# Mutating a nanobody against a YlzJ-like protein

The surface covered by the nanobody combined a short helix bearing hydrophobic side chains, nearby acidic residues, and strands with backbone available for hydrogen bonding. It belonged to the target, a YlzJ-like protein from Bacillota.

Target sequence: MPEVQYYAITKYNTTRNNPFSVVRLKEGVFEEYENGAWVQTAQYDPILIGEFVDYESINQAEALEIIKKRKNRNVQ

Starting nanobody: QVQLVESGGGLVQAGDSLRLACAASGITTSNFFMGWFRQAPGKEREYIARIDWSDGKAYYADSVKGRYTISRDNAKNTAYLQMNSLKPEDTANYYCAALIIYGGLVGRDNPVYWGQGTQVTVSS

The two are predicted to dock like this:
């Protein structure tokens, strides 16, 4: 199993390539990418038990590409 | 058919320890997590800990901050949750769960099986 797993959150009709947020599962803990940092959150713990399903599994390269696009939005 | 049976719950005093057990039957792979969750009255169910059955690696929620230890006995297909320094806030119904891993990823396509729960009550 991979050491870190990534998720594109697709709630509120967002999509894999333009998600609501990017989340990772690392060292047993969910973290959400917020303002340049990974922030620990319990919000996505329901993924573990199938009670939250609005996401797509993505790899690290996909996660970094989404994050990069979001940072570039503020550079006009 | 997958079946999980919890045991070891009870009434204890603050500062006491308890060990919960979750015996699994019907699981035909080692590629799964065994986990513990709890639900206190009026609250949502809370993740506590899990153990990866393939390599024995354990993961813990911050809420238990080193007071709990999850372990396993491969031969008995049983996970244990050692709970130390119990507080009244630990009062809850404790559930074990098995998350069967397809494709090596935690996700919605993986079956989850639940035990019936065992009550832990910590009096002050």
């Amino acid at each position: 199993m991979p050491e870190v797993q990534y998720y594109a959150i697709t709630k509120y009709n967002t999509t894999r390539n333009n998600p609501f947020s990017v989340v990772r599962l690392k060292e047993g803990v969910f973290e959400e990418y917020e303002n340049g940092a990974w922030v620990q959150t319990a919000q996505y713990d329901p993924i573990l038990i199938g009670e939250f399903v609005d996401y797509e599994s993505i790899n690290q390269a996909e996660a970094l590409e989404i994050i990069k696009k979001r940072k570039n939005r503020n550079v006009q | 058919q997958v079946q999980l049976v919890e045991s070891g719950g009870g009434l204890v005093q603050a500062g006491d320890s308890l060990r919960l057990a979750c015996a699994a039957s019907g699981i035909t792979t080692s590629n799964f997590f065994m986990g513990w969750f709890r639900q206190a009255p009026g609250k949502e169910r809370e993740y506590i800990a899990r153990i990866d059955w393939s390599d024995g690696k354990a993961y813990y929620a911050d809420s238990v901050k080193g007071r709990y230890t999850i372990s396993r006995d491969n031969a008995k297909n049983t996970a244990y949750l050692q709970m130390n320094s119990l507080k009244p806030e630990d009062t809850a119904n404790y559930y074990c769960a098995a998350l069967i891993i397809y494709g090596g990823l935690v996700g919605r396509d993986n079956p989850v099986y639940w035990g019936q729960g065992t009550q832990v009550t910590v009096s002050s």

All structures and outcomes here were computed, and none was tested by experiment. Numbering runs sequentially along each chain, without an antibody scheme, and CDR1 to CDR3 are the nanobody's variable loops. Every mutation was made in the binder and judged against the parent sequence, the best design up to that point.

## Trial 1: Asn31→Gln + Arg50→Ser + Tyr59→Trp + Val106→Ser

Asn31 had no steady contact. In CDR2, Arg50 touched target Gly28, and Tyr59 touched Glu27 and Gly28. In CDR3, Val106 formed backbone hydrogen bonds to target Gln5 and Tyr7 and rested against Gln5 and Leu25.

In summary, these mutations were a predicted setback. No reliable binding arrangement emerged. The small serines may have left gaps, but no single mutation could be blamed.

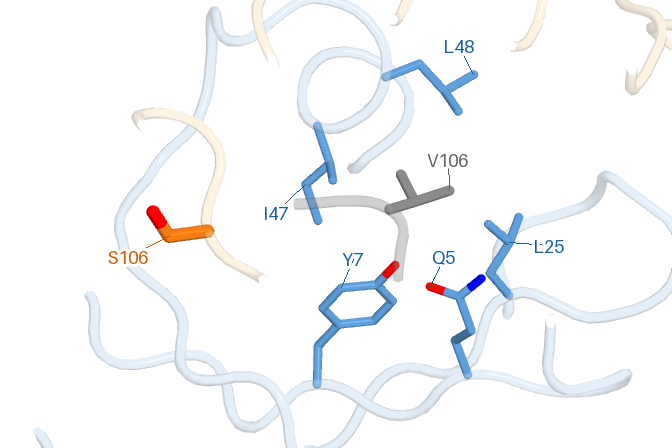
Val106→Ser is overlaid on the parent pose, with the old side chain gray, the new one orange, and target residues, including Gln5, Tyr7 and Leu25, blue. Dashes in these pictures mark polar contacts in a single prediction; a bond that most other predictions lack is treated as absent in the text.

## Trial 2: Leu105→Gly + Val106→Gly

Leu105 lay against target Pro2 and Gln5, beside Val106 and its bonds to Gln5 and Tyr7. As for this pair, predicted binding suffered, and the nanobody could not be placed confidently. Two glycines probably removed packing while making CDR3 harder to hold in shape.

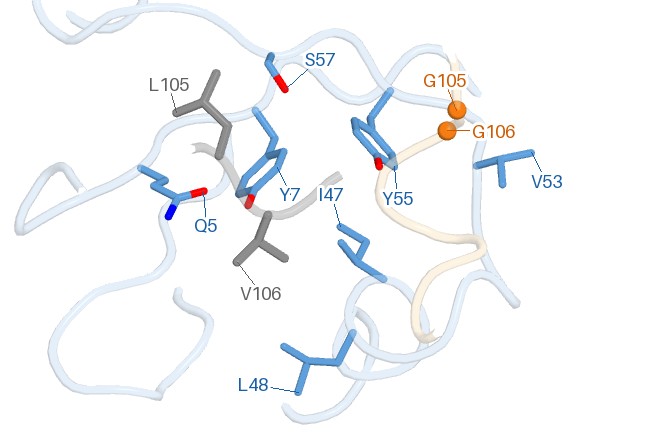
Leu105→Gly + Val106→Gly is overlaid on the parent pose near target Gln5, Tyr7 and Leu48.

## Trial 3: Val106→Ile + Gly107→Thr

Val106 contacted target Gln5, Tyr7 and Leu25, while Gly107 only grazed Tyr55. The variant's modelled grip tightened, and it became the parent sequence.

In a shifted pose, Ile106 kept the backbone bonds and reached target Leu48, and Thr107 formed a backbone hydrogen bond to Tyr55. Binder Phe33 also gained target Leu48, although some other contacts lapsed. Fuller hydrophobic packing and a less flexible loop may both have helped.

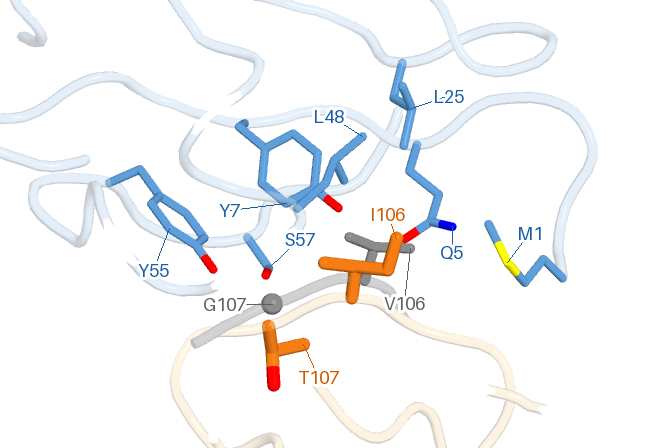
Val106→Ile + Gly107→Thr is shown with target Gln5, Tyr7, Leu48 and Tyr55.

## Trial 4: Leu105→Ile

Leu105 now rested on target Pro2. With isoleucine, predicted affinity rose, and the mutation was carried forward. Ile105 touched the same proline, so the contacts did not explain the gain. Branching nearer the backbone may have favored an extended shape alongside the target strand.

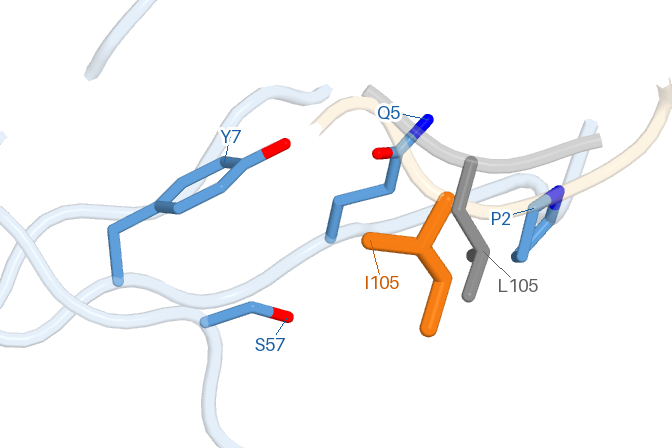
Leu105→Ile is shown with target Pro2, Gln5 and Tyr7.

## Trial 5: Arg108→Asn

Arg108 in CDR3 lay across target Val53 and Tyr55, with a backbone hydrogen bond to the latter. The computed call was binding greatly weakened relative to the parent sequence. No dependable pose remained. Asparagine lacks arginine's long hydrocarbon stem, which probably suited these valine and tyrosine surfaces.

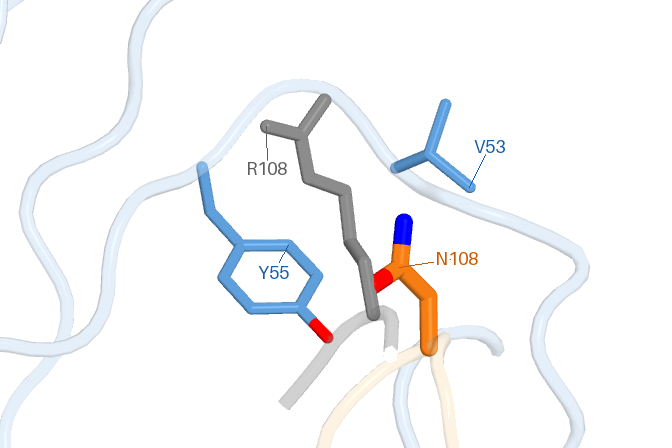
Arg108→Asn is shown with target Val53 and Tyr55.

## Trial 6: Gly103→Trp + Ile105→Leu

Gly103 had no lasting contact, and Ile105 touched target Pro2. The pair amounted to a predicted setback. Trp103 found no steady partner, Leu105 kept Pro2, and binder Tyr59 lost target Gly28. Undoing trial 4 could account for the decline, leaving the tryptophan's effect unknown.

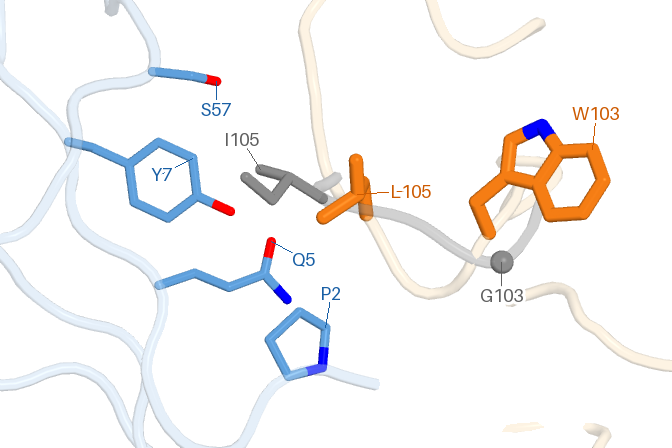
Gly103→Trp + Ile105→Leu is shown with target Pro2, Gln5 and Tyr7.

## Trial 7: Gly35→Ser + Arg50→Thr

Gly35 in CDR1 brushed target Ile49. Arg50 by now formed a salt bridge with target Asp45, hydrogen-bonded to the Gly28 backbone, and pressed against Leu48 and Ile49.

For this combination, predicted binding suffered badly, and the pose became uncertain. Threonine is short and uncharged, so losing arginine's hold on the helix was a plausible cause, though Ser35 may have contributed.

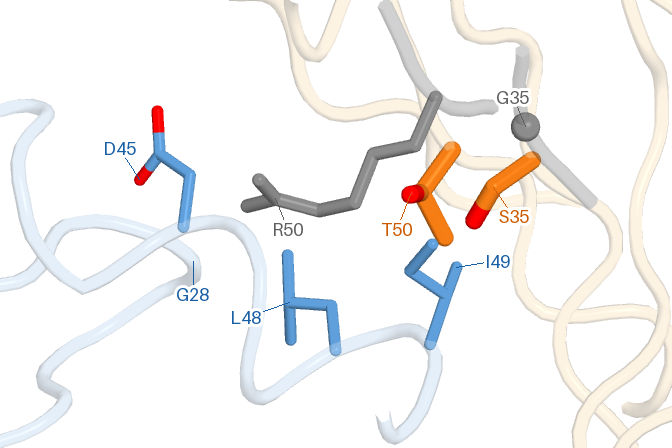
Gly35→Ser + Arg50→Thr is shown with target Gly28, Asp45, Leu48 and Ile49.

## Trial 8: Ile106→Leu

Ile106 touched target Met1 and Leu48 and made backbone bonds to Gln5 and Tyr7. The leucine variant's modelled grip loosened sharply, leaving no trustworthy placement. Because these side chains are isomers, the result suggested that shape mattered here beyond hydrophobicity alone.

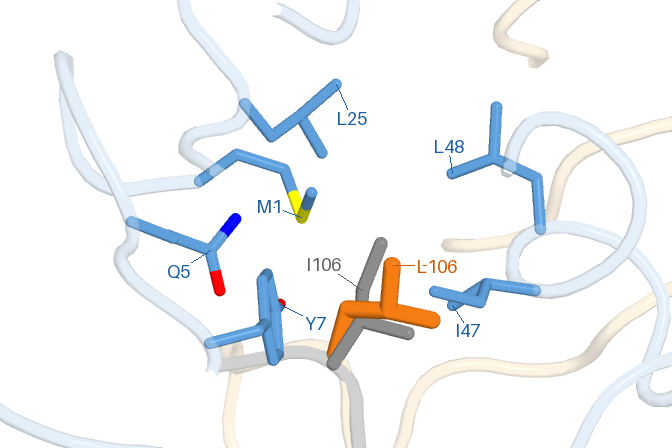
Ile106→Leu is shown with target Met1, Gln5, Tyr7 and Leu48.

## Trial 9: Arg50→Leu

Arg50 combined polar bonds to target Gly28 and Asp45 with packing against Leu48 and Ile49. With leucine, predicted affinity fell. The pose shifted, and Leu50 retained both hydrophobic partners but neither polar bond, suggesting that arginine's charged tip supplied something packing could not replace.

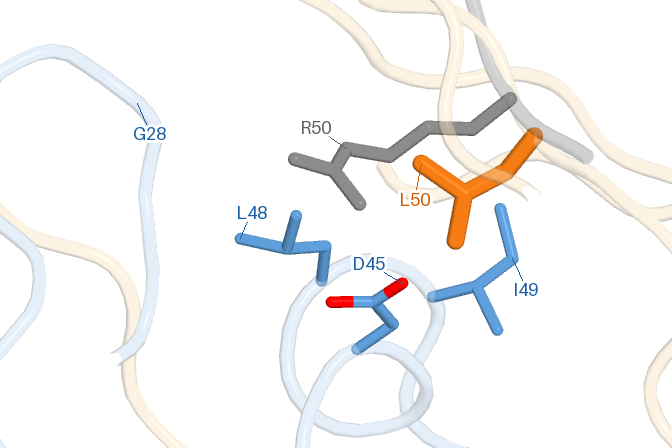
Arg50→Leu is shown with target Gly28, Asp45, Leu48 and Ile49.

## Trial 10: Tyr59→Phe

Tyr59 rested on target Gly28. The call on removing its hydroxyl was much weaker predicted binding. Phe59 touched target Glu27 instead, and contacts around the helix rearranged, with binder Phe33 losing target Leu48 as framework residues Phe37 and Tyr47 gained it. Tyr59 had shown no hydrogen bond to the target, so the size of the loss remained unexplained.

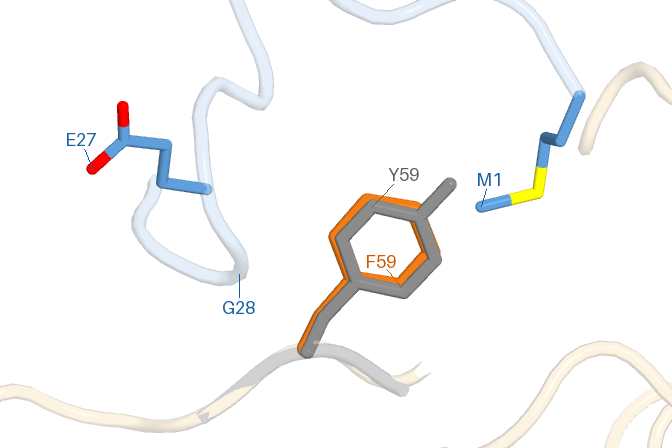
Tyr59→Phe is shown with target Met1, Glu27 and Gly28, with the parent overlaid on the new pose.

## Trial 11: Arg50→Ile

Arg50 linked target Gly28 with Asp45, Leu48 and Ile49 on the helix. In sum, isoleucine was a predicted setback. The nanobody adopted a different pose, with Ile50 against target Tyr12. As with leucine, losing the polar bonds may have removed an anchor that set its orientation.

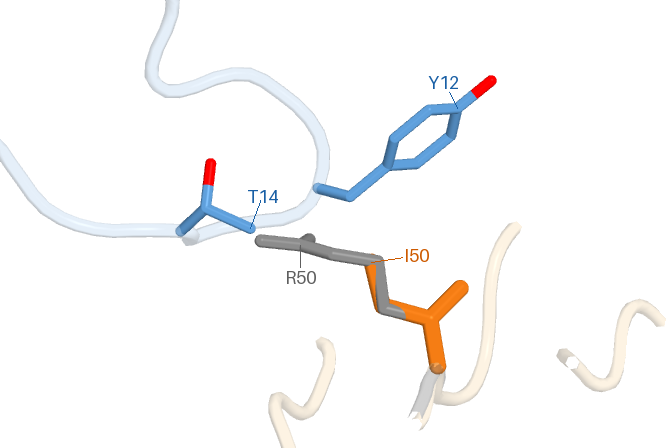
Arg50→Ile is shown with target Tyr12 and Thr14, with the parent overlaid on the new pose.

## Trial 12: Gly104→Ala + Ile105→Val + Thr107→Gln + Arg108→His

Gly104 skimmed target Met1 and Pro2, and Thr107 skimmed Tyr55 and Ser57. Ile105 sat on target Pro2, and Arg108 on Val53 and Tyr55.

Under these CDR3 mutations, predicted binding suffered heavily, and no convincing pose was found. Shortening residues 105 and 108 may have cost packing, but the four effects could not be separated.

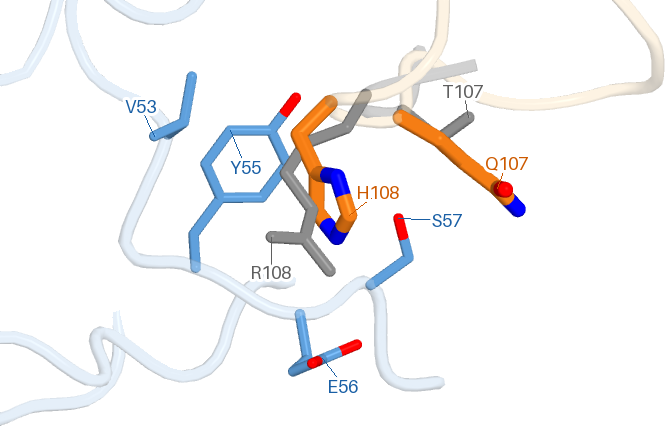
Thr107→Gln + Arg108→His is shown with target Val53, Tyr55, Glu56 and Ser57.

## Trial 13: Leu99→Trp

Leu99, early in CDR3, nestled against target Leu48 and Ile49. The variant's computed grip loosened greatly, and its position was unresolved. Tryptophan's large, rigid rings probably crowded a space that leucine already filled.

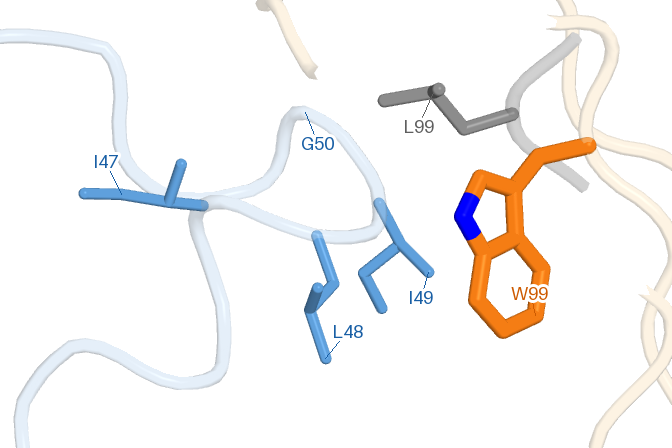
Leu99→Trp is shown with target Ile47, Leu48, Ile49 and Gly50.

## Trial 14: Tyr102→Leu + Gly104→Ser

Tyr102 had no steady partner, and Gly104 lightly touched target Met1 and Pro2. With these mutations, predicted affinity stayed about where it was, and the parent sequence was retained. Leu102 remained unengaged and Ser104 only grazed target Met1, Pro2 and Gln5, consistent with both lying outside the interface core.

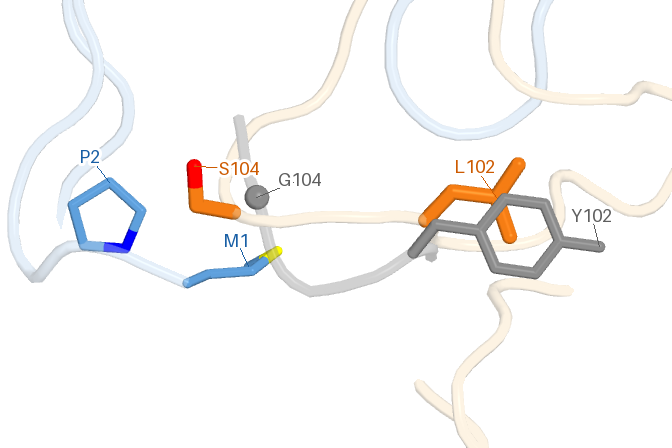
Tyr102→Leu + Gly104→Ser is shown with target Met1 and Pro2.

## Trial 15: Gly35→His

Gly35 scarcely reached target Ile49. The computed call was improved binding, and this variant became the parent sequence.

His35 packed against Ile49, perhaps filling space that glycine had left empty. The pose also shifted: binder Phe37 gained target Pro46, and binder Tyr47 hydrogen-bonded to target Asp45 while leaving Ile49. Part of the benefit may therefore have been indirect.

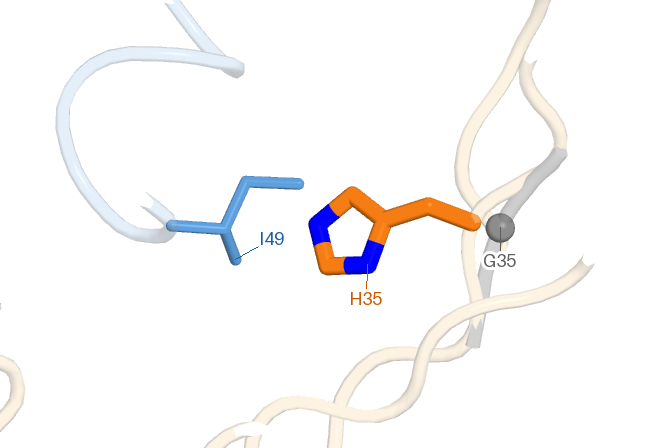
Gly35→His is shown with target Ile49, with the parent overlaid on the new pose.

## Trial 16: Phe33→Met + His35→Gly + Tyr102→Leu + Arg108→Lys

Phe33 now only brushed target Gly28 and Leu48, His35 lay on Ile49, Tyr102 had no steady contact, and Arg108 hydrogen-bonded to target Tyr55. Taken together, the mutations were a predicted improvement, and all four were carried forward.

In another shifted pose, Met33 packed against target Leu48, Gly35 only grazed Ile49, and Leu102 stayed unengaged. Lys108 lay along target Val53 and Tyr55 and bonded to the Tyr55 backbone. Binder Tyr47 and Arg50 regained target Ile49 and Leu48, respectively. Flexible methionine and lysine may have allowed a closer fit, but no mutation could be credited individually.

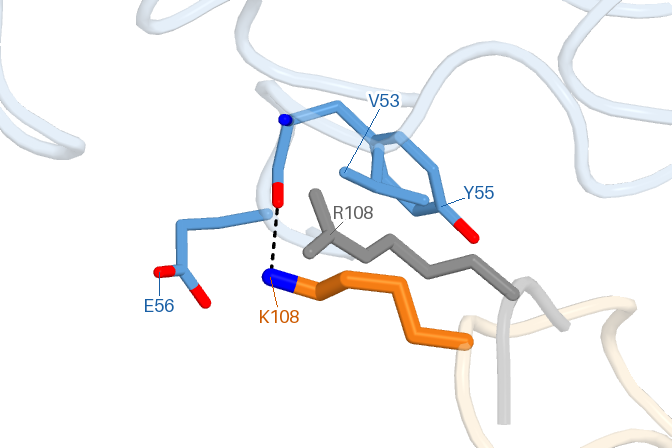
Arg108→Lys is shown with target Val53, Tyr55 and Glu56, with the parent overlaid on the new pose.

## Trial 17: Arg50→Asn + Tyr59→Leu + Ala97→Lys + Leu99→Tyr

Arg50 held target Gly28, Asp45, Leu48 and Ile49, and Tyr59 touched Gly28. Ala97 grazed target Ile49, while Leu99 covered Leu48 and Ile49. For this set, predicted binding suffered severely.

Lys97 gained a salt bridge to target Glu51 and bonds to the Ile49 and Gly50 backbone. Tyr99 extended to target Gly50, and Leu59 met Asp45. Asn50, however, kept only Ile49, and binder Tyr47 lost its bond to target Asp45. The new contacts apparently could not offset those losses or possible crowding at position 99.

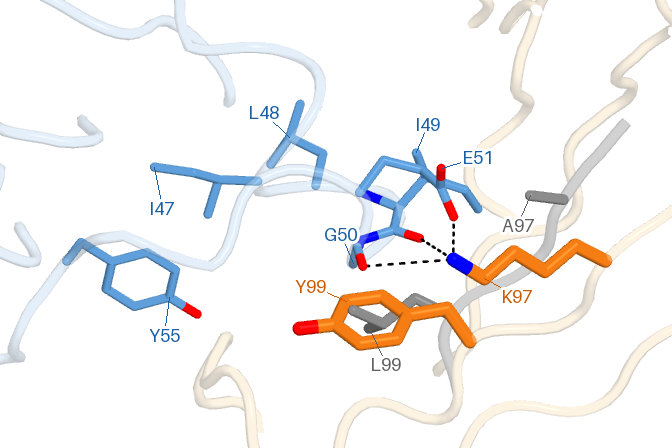
Ala97→Lys + Leu99→Tyr is shown with target Leu48, Ile49, Gly50 and Glu51.

## Trial 18: Ala97→Gly + Ala98→Arg

Both alanines, at the base of CDR3, made only glancing contact with target Ile49. The variant's modelled grip loosened drastically, without a reliable pose. Such faint contacts did not explain the loss, but added flexibility and a bulky charged side chain may have disturbed the loop's footing.

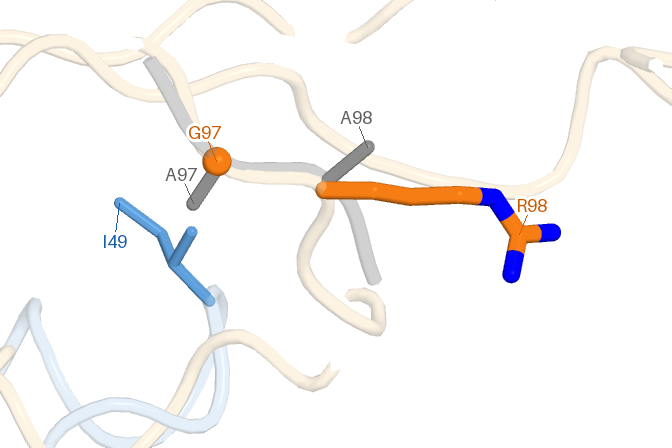
Ala97→Gly + Ala98→Arg is overlaid on the parent pose near target Ile49.

## The resulting design

The best design came from trial 16: QVQLVESGGGLVQAGDSLRLACAASGITTSNFMMGWFRQAPGKEREYIARIDWSDGKAYYADSVKGRYTISRDNAKNTAYLQMNSLKPEDTANYYCAALIILGGIITKDNPVYWGQGTQVTVSS

It carried Phe33→Met + Tyr102→Leu + Leu105→Ile + Val106→Ile + Gly107→Thr + Arg108→Lys. Its predicted binding was far better than the starting nanobody's, although confidence in the modelled interface was moderate.

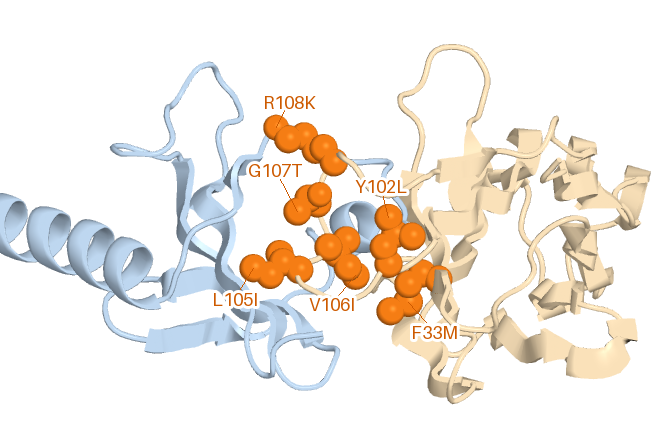
The final complex shows the target in pale blue, the binder in pale orange, and side chains that differ from the start as orange spheres.

## What this target wants from a binder

At the target helix, the predictions favored hydrophobic cover bordered by complementary charge. Binder Met33, Phe37, Tyr47 and Leu99 covered target Pro46, Leu48 and Ile49, while binder Arg45 and Arg50 paired with target Glu51 and Asp45, respectively. Every variant lacking Arg50 fared worse, and tyrosine was preferred at binder position 59, beside target Gly28. The framework residues were never varied.

Along the target strands, the predictions favored isoleucine at binder positions 105 and 106, with backbone bonds from 106 to target Gln5 and Tyr7. Position 108 suited a long arginine or lysine lying across target Val53 and Tyr55.

They disfavored paired glycines at binder positions 105 and 106, leucine at 106, asparagine at 108, phenylalanine at 59, and added bulk at the base of CDR3. Positions 102 and 104 tolerated leucine and serine, but within the interface core even a chemically conservative mutation could carry a large predicted cost.